A surface that mixes charged and greasy side chains poses a chemical problem: a binder must cover the nonpolar patches without stranding the charges beside them. The site here, on an alphaproteobacterial arsenate reductase of the glutaredoxin type, is such a surface, and the binder is an antibody Fv. Every structure and outcome below comes from computation, and no affinity has been measured.

Target sequence: MIIIYHNNRCSKSRHCLDLLKESKSDYKIIEYLKDELSTYAIKDIINKLEGNIKDVIRVNEKEIKGLKVDLENKDAIVDMISMYKICLQRPIIYVNKKYVICRPPEKVLQFIKK

Starting antibody: VH: QVQLKESGPGLVAPSQSLSITCTVSGFSLTERNVNWVRQPPGKGLEWLGMIAPSGLTAYNSALKSRLSISKDNSKSQVFLKMNSLHTDDTARYYCARMDGWPLGYWGQGTTLTVSS VL: DIQMTQSPASLSASVGETVTITCRASGNVDGDVAWYQQKQGKSPQLLVYYASNLADGVPSRFSGSGSGTQYSLKINSLQPEDFGSYYCQHSLFPPLTFGGGTKLEIK

A model of the two together, with the target as the first chain:
């Protein structure tokens, strides 16, 4: 089962979801801006992320412009996302007990059946 | 049994500074955000700012130059400081906690009157 | 910053009536809207979070709805204890702006 953390306003997130829909893999959609995104869920993403944790922050979002946050600090990243949910990078999938940022969206193809 | 309780000076002269303390119990300041909200007499709610577990803060844009939020995790206390007070700062001041929900737990509030 | 424009500013209704309060965000808040009730002399209490979820202990006659920039709080079959002030708030990113409020008076 693959879980996708999805933002329907984002074309890359929609593309990743379309690839999942066309696959034979079971999947579940979490629209994280509409659903509760607890501090616990954010910590889980950060702790199990494949790759660099600073990539989970969309640093160019206007809402966080001018904030001085240590992007090498897990707790600071968690707080940033908790306060500014819009700055969470998307799409993110949960698969094989790890979180993966699917940019480009075709990265999901590494994890689908067939 | 999450509780928050505000305490402050009650009455302050214009141009002076405000310090209000929020004492919390039933949760840790290392795990939850705390927000400050005020309400002038007969008027609506105004969000002032917040402090996160790591100490990261955010402020109301119109008041940012006069506000400072800090905390002492070991004392379970959050502090609101506001400089250069005006009579328009007369209000009831609340602290409130987010727990996966916007502001699910509120203190009783403490009244500040700014008057000469 | 996102502004929350709440309407009406005041409302009178009779017990048993259904009322709707609306809130418009100046930008998309993606459902991250809460509604609060404040009875005179008391702290605000959360009614609805994430647009449509009732907080624990809130009567089912309250309901929230909306998406994007348009949100509503509906109160079916008004009771005498429902009069007071109501506020919307977004929580997508700071500042976590409140609407101007609605004063509900029971006739």
């Amino acid at each position: 089962m693959i879980i996708i953390y999805h933002n329907n306003r984002c074309s890359k997130s929609r593309h990743c979801l379309d690839l999942l829909k066309e696959s034979k893999s079971d999947y579940k959609i979490i629209e994280y801006l509409k659903d509760e995104l607890s501090t616990y869920a954010i910590k889980d993403i950060i702790n199990k992320l494949e790759g660099n944790i600073k990539d989970v922050i969309r640093v160019n979002e206007k809402e966080i412009k001018g904030l001085k946050v240590d992007l090498e600090n897990k707790d600071a990243i968690v707080d940033m996302i908790s306060m500014y949910k819009i700055c969470l990078q998307r799409p993110i999938i949960y698969v094989n007990k790890k979180y993966v940022i699917c940019r480009p969206p075709e990265k999901v193809l590494q994890f689908i059946k067939k | 049994q999450v509780q928050l309780k505000e305490s402050g000076p009650g009455l302050v002269a214009p141009s002076q500074s405000l310090s209000i303390t929020c004492t919390v119990s039933g949760f840790s300041l290392t795990e939850r955000n705390v927000n400050w909200v005020r309400q002038p007499p007969g008027k609506g709610l105004e969000w002032l700012g917040m402090i996160a577990p790591s100490g990261l803060t955010a402020y109301n844009s119109a008041l940012k130059s006069r506000l400072s939020i800090s905390k002492d995790n070991s004392k379970s206390q959050v502090f609101l400081k506001m400089n250069s007070l005006h009579t328009d700062d007369t209000a009831r001041y609340y602290c409130a906690r987010m727990d996966g929900w916007p502001l699910g737990y509120w203190g009783q509030g403490t009244t500040l009157t700014v008057s000469s | 910053d996102i502004q929350m424009t709440q309407s009406p500013a005041s409302l009178s209704a009779s017990v048993g009536e259904t009322v709707t309060i609306t809130c418009r965000a100046s930008g998309n808040v993606d459902g991250d809207v809460a509604w609060y009730q404040q009875k005179q002399g008391k702290s605000p209490q959360l009614l609805v979070y994430y647009a449509s979820n009732l907080a624990d202990g809130v009567p089912s006659r309250f309901s929230g709805s909306g998406s994007g920039t348009q949100y509503s709080l509906k109160i079916n079959s008004l009771q005498p204890e429902d009069f007071g002030s109501y506020y919307c708030q977004h929580s997508l990113f700071p500042p976590l702006t409140f609407g101007g409020g609605t004063k509900l008076e029971i006739k």

HC and LC mark the antibody's heavy and light chains, each numbered sequentially, and residues without a prefix belong to the target. Each step is compared with the baseline, the best design so far.

## Step 1: CDR-H2

Can you tell whether HC A52D/S54R compromises binding? It does, by prediction. HC A52 packs against target D79, while HC S54 hydrogen-bonds to D79 and touches D75. The variant has no reliable pose. A new carboxylate beside D79 may be repelled, but the two substitutions cannot be separated.

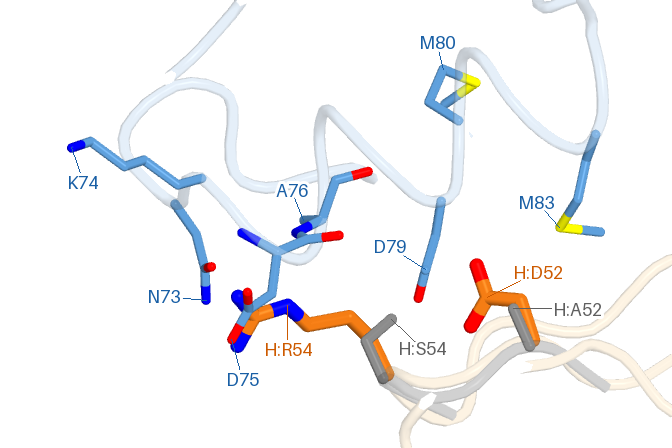
HC A52D/S54R is laid onto the earlier pose near D75 and D79, with old side chains gray, new ones orange and target residues blue. Throughout, dashed lines are the polar contacts of just the one model drawn; only those that persist from model to model count as bonds in the text.

## Step 2: CDR-L1

Does LC D30G outperform the baseline? No, it is predicted to underperform. LC D30 forms a salt bridge with R9 and rests against L33. Glycine can do neither, which may explain why the model cannot place the variant with confidence.

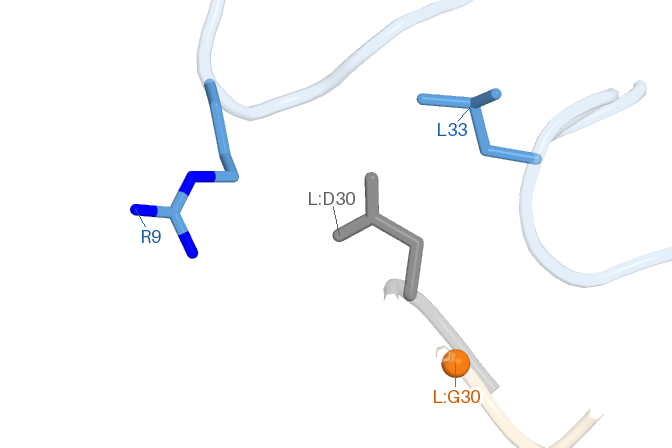
LC D30G is shown with R9 and L33.

## Step 3: CDR-L3

Does LC L92N make the antibody bind better? Yes, predicted binding goes up. The leucine only grazes the target, whereas the asparagine hydrogen-bonds to the I86 backbone and its own backbone bonds to that of K85. A polar residue seems to use this exposed main chain better. LC L92N enters the baseline.

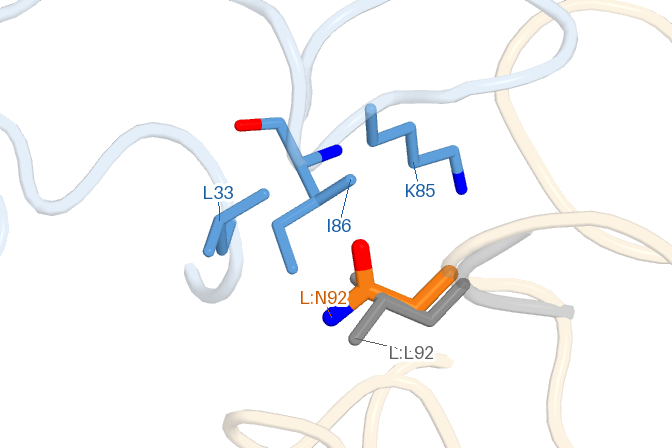
LC L92N is shown with L33, K85 and I86.

## Step 4: CDR-L3

Would LC F93L count as affinity maturation? No, it sharply erodes predicted affinity. The ring lies against E63, Y84 and I86, and with leucine no dependable pose emerges. The design may rely on that broad contact at this stage.

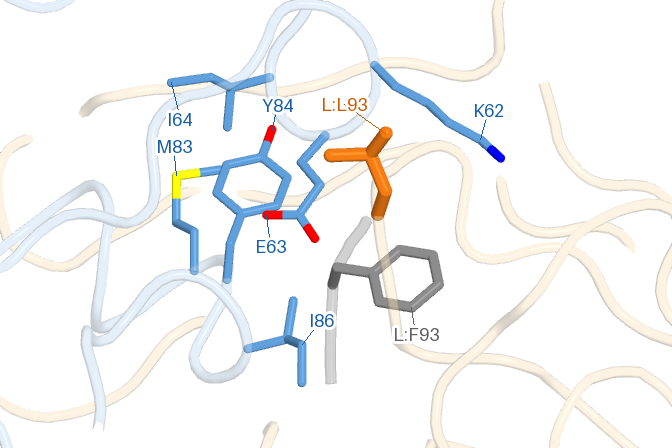
LC F93L is shown with E63, Y84 and I86.

## Step 5: CDR-H2

Does HC S54F compromise binding? No, it greatly strengthens modelled binding. Phenylalanine gives up serine's side-chain hydrogen bond to D79, keeps the backbone one, and packs against K43, D75, V78 and D79. Even charged residues offer carbon surfaces for a ring to cover.

The backbones of HC G55 and HC L56 also bond to D79, and that of HC T30 to K43, although the HC N33 bond to S82 and the LC N92 bond to K85 disappear. HC S54F is kept.

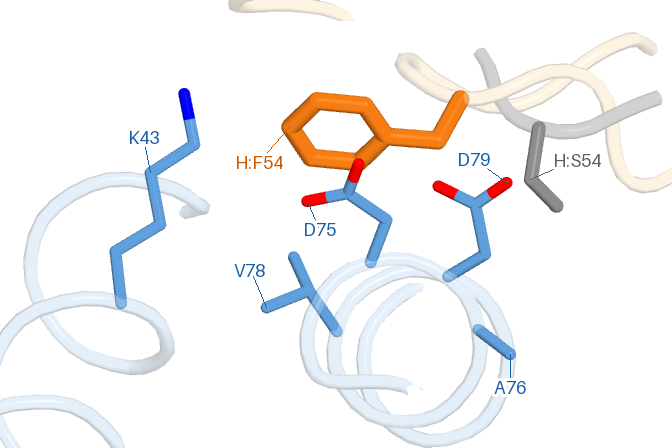
HC S54F is shown with K43, D75, V78 and D79.

## Step 6: CDR-H2 and CDR-L1

Is it fair to say that HC F54L/LC N28M outperforms the baseline? No, it falls far behind in the predictions. Leucine touches the same residues as the ring, and LC position 28 goes from brushing R9 to having no lasting contact. HC T30 loses its bond to K43, while HC N33 regains S82. These modest changes do not explain so large a drop.

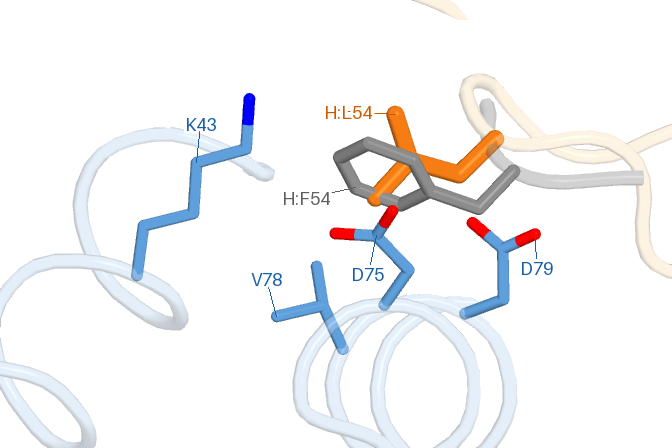
HC F54L is shown with K43, D75, V78 and D79.

## Step 7: CDR-H2 and CDR-L3

Does HC L56I/LC P94Y improve binding? No, predicted binding is much worse. HC L56 packs on D79, M80 and M83, and LC P94 on M83 and Y84. The variant cannot be placed reliably. Either isoleucine's earlier branch point or tyrosine's bulk could disturb the fit around M83.

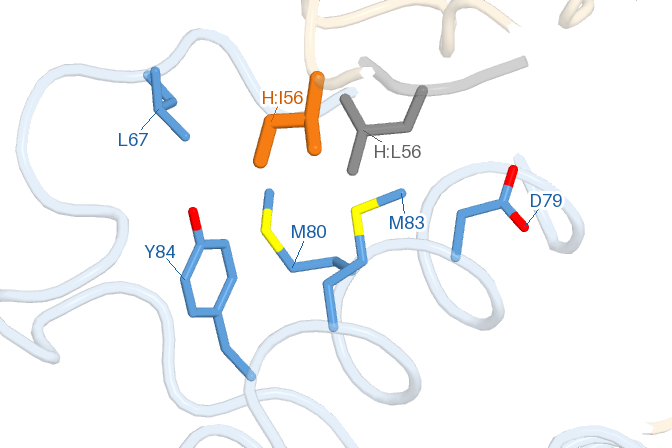
HC L56I is shown with D79, M80 and M83.

## Step 8: CDR-H3 and CDR-L3

Would HC G100N/LC P94G be an affinity-maturing change? Yes, computed affinity rises. HC G100 scarcely reaches E36, but asparagine packs on E36 and L37 and hydrogen-bonds to the L37 backbone. LC G94 trades proline's packing for a backbone hydrogen bond to Y84.

The pose shifts, bringing HC M50 onto Y84 and HC L56 onto V69, while HC W101 leaves E36. Both substitutions are kept, and neither can take sole credit.

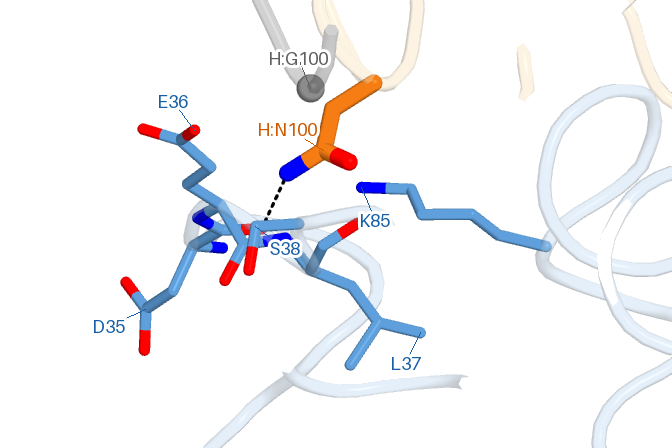
HC G100N is shown with D35, E36 and L37.

## Step 9: CDR-H1 and CDR-H2

Can you tell whether HC N33D/L56Q weakens binding? It does, severely, in the model. HC D33 still bonds to the S82 side chain but loses its backbone, plausibly because aspartate lacks an amide donor. HC Q56 loses leucine's contacts with V69 and M80, and LC F93 withdraws from L67, M80 and Y84. Thinner nonpolar packing probably contributes.

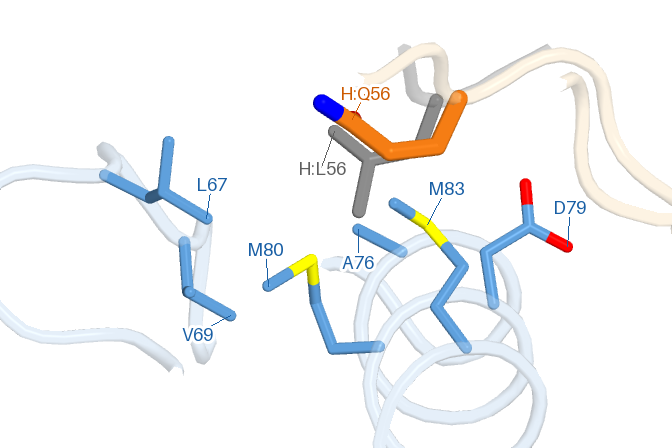
HC L56Q is shown with V69, D79, M80 and M83.

## Step 10: CDR-H1

Does HC R32Y beat the baseline? No, predicted performance is on par. Arginine's salt bridge to E36 gives way to a glancing tyrosine contact, and HC N33 gains packing on M83. The bridge appears dispensable, but the baseline stays unchanged.

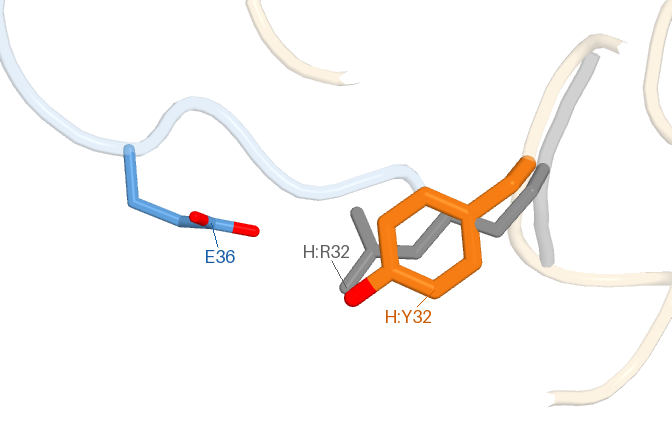
HC R32Y is shown with E36.

## Step 11: CDR-L2 and CDR-L3

Does LC Y50D/F93L tighten binding? No, the variant is expected to bind worse. LC position 50 exchanges packing on L33 and K34 for a salt bridge to K85. LC L93 keeps E63 and Y84 and adds I86, but loses L67, M80 and C87. The new charge pairs, including LC D32 with R9, apparently fail to compensate.

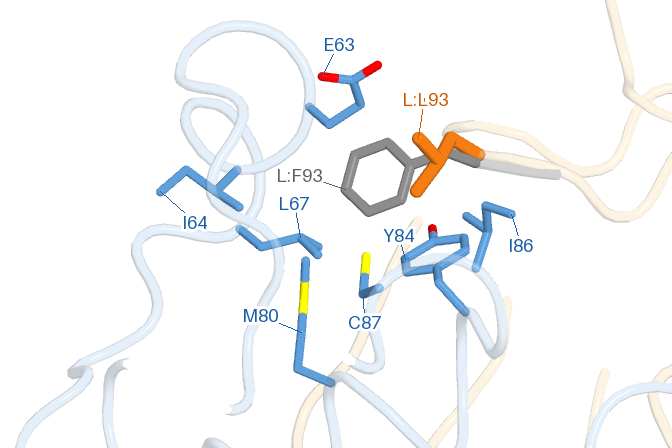
LC F93L is shown with E63, L67, M80, Y84 and C87.

## Step 12: CDR-L3

Would LC F93M/G94E mature affinity? No, predicted affinity drops steeply. The ring's packing and glycine's backbone bond to Y84 give way to an uncertain pose. A flexible methionine or a crowded glutamate could be responsible.

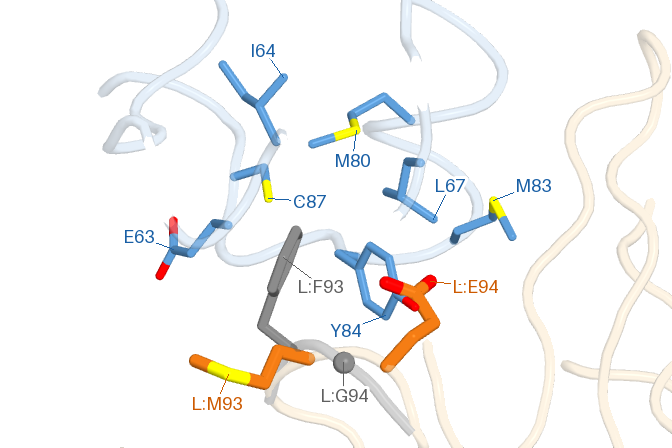
LC F93M/G94E is laid onto the earlier pose near E63, M83 and Y84.

## Step 13: CDR-L3

Does LC G94R compromise binding? Yes, modelled binding suffers badly. The backbone bond to Y84 is lost, and the antibody adopts a different pose in which arginine merely skims S82. Together with the tyrosine and glutamate variants, this suggests there is little room for a large side chain.

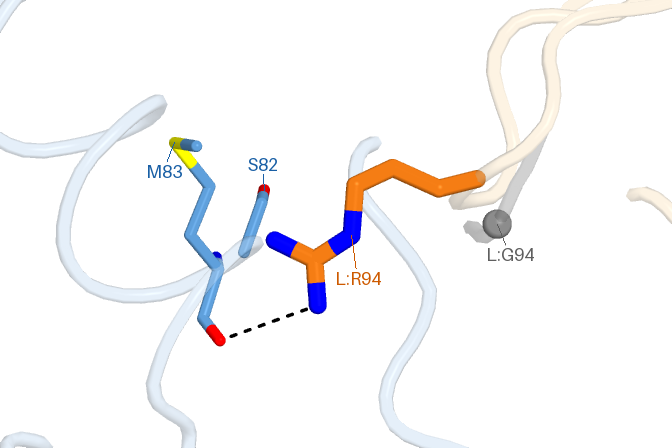
LC G94R is shown near S82 and M83, with the old binder laid onto the new pose.

## Step 14: CDR-H1 and CDR-L1

Is it fair to say that HC E31D/LC D32V outperforms the baseline? Yes, it is predicted to do so. HC position 31 keeps its backbone bond to T39. LC D32 hardly touches I86, whereas valine packs against it, a natural nonpolar pairing.

HC N100 and HC W101 gain bonds to the backbones of Y32 and L33, respectively, although HC D99 now sits near the like-charged E36. The pair is carried forward, with its separate contributions unknown.

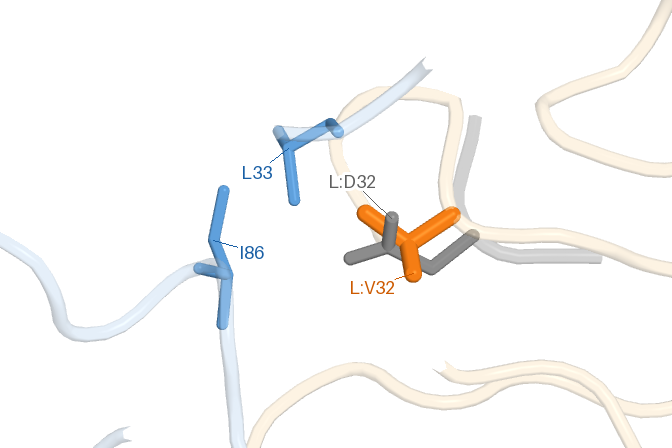
LC D32V is shown with L33 and I86.

## Step 15: CDR-L3

Does LC F93V make the antibody bind better? No, predicted binding stays about the same. Valine retains V59, E63 and Y84 but gives up L67, M80 and C87. The contacts do not explain why it is tolerated when leucine fared poorly, though the baseline has since changed. Phenylalanine stays.

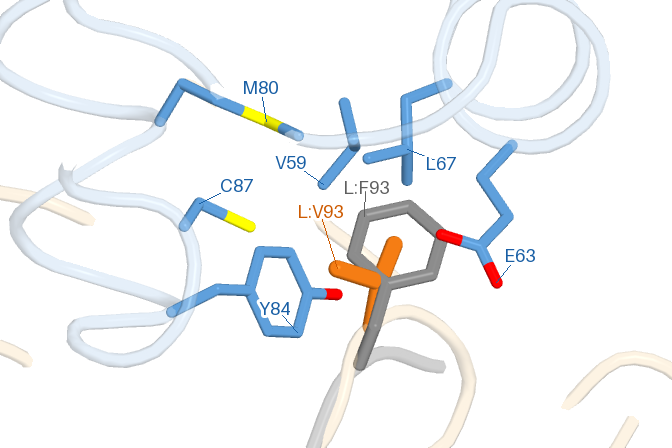
LC F93V is shown with V59, E63, L67, M80, Y84 and C87.

## Step 16: CDR-H3

Would HC D99R count as affinity maturation? No, computed affinity stays flat. The like-charge pairing with E36 disappears, but arginine hardly reaches E36 and forms no salt bridge. LC Y49 gains a bond to the K34 backbone. The repulsion seems to cost little, and aspartate remains.

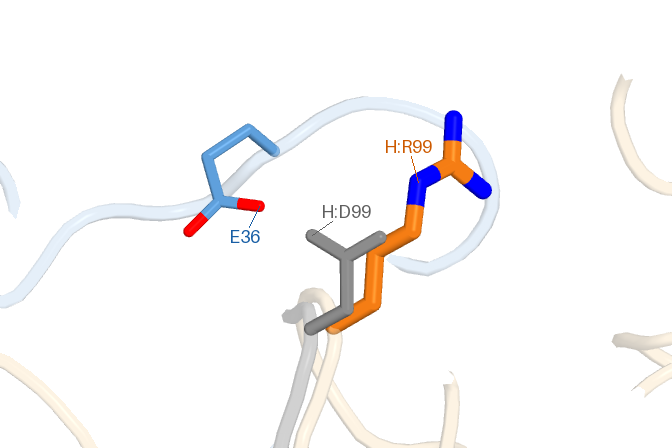
HC D99R is shown with E36.

## Step 17: CDR-L1 and CDR-L3

Can you tell whether LC D30Q/N92L compromises binding? No, predicted binding is intact. Both original residues now only brush the target, and both replacements pack on I86. The earlier salt bridge and hydrogen bonds at these positions are already gone, which may explain the tolerance. The baseline is unchanged.

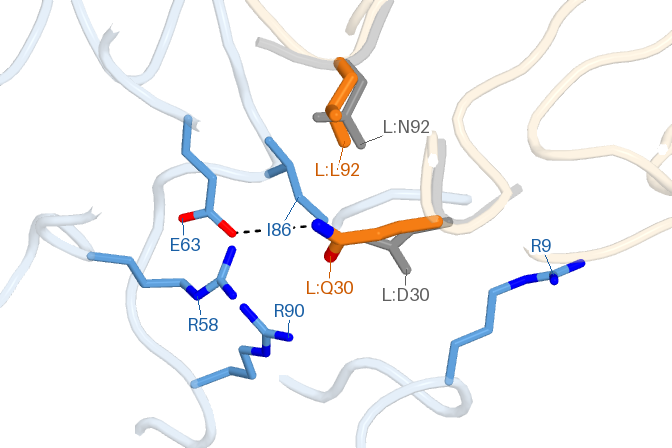
LC D30Q/N92L is shown with R9 and I86.

## What the target wants

The best design is the one from step 14, carrying HC E31D/S54F/G100N and LC D32V/L92N/P94G. It has a confidently modelled interface and is predicted to bind far better than the starting antibody.

Final antibody: VH: QVQLKESGPGLVAPSQSLSITCTVSGFSLTDRNVNWVRQPPGKGLEWLGMIAPFGLTAYNSALKSRLSISKDNSKSQVFLKMNSLHTDDTARYYCARMDNWPLGYWGQGTTLTVSS VL: DIQMTQSPASLSASVGETVTITCRASGNVDGVVAWYQQKQGKSPQLLVYYASNLADGVPSRFSGSGSGTQYSLKINSLQPEDFGSYYCQHSNFGPLTFGGGTKLEIK

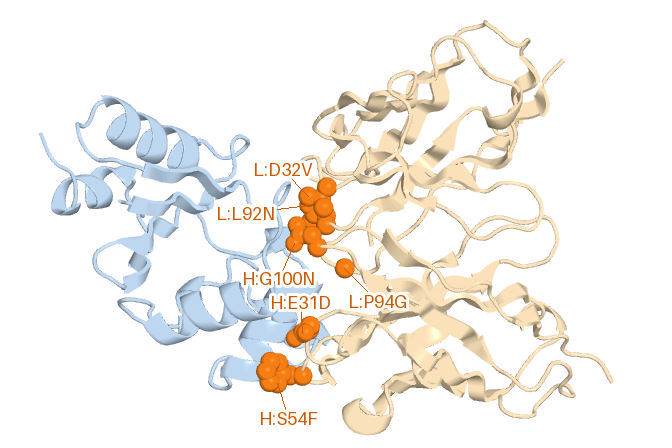
The final complex shows the target in pale blue and the binder in pale orange, with side chains that differ from the start as orange spheres.

The predictions favor nonpolar packing supported by backbone hydrogen bonds. The clearest single gain is phenylalanine at HC 54, lying against K43, D75, V78 and D79 while its loop's backbone bonds to D79. HC L56, HC M50 and LC F93 cover the patch around M83 and Y84, with valine tolerated at LC 93 in the final design, and LC Y50 covers L33 and K34.

Amides at HC 33 and HC 100 suit the target's exposed backbone, glycine at LC 94 fits beside Y84, and valine at LC 32 meets I86, though the support for these comes from paired substitutions.

The predictions argue against large side chains at LC 94, leucine at LC 93, and trading established packing for polar or charged groups. Charge pairing with E36 appears to matter little, and the value of LC 30 and LC 92 depends on the rest of the interface.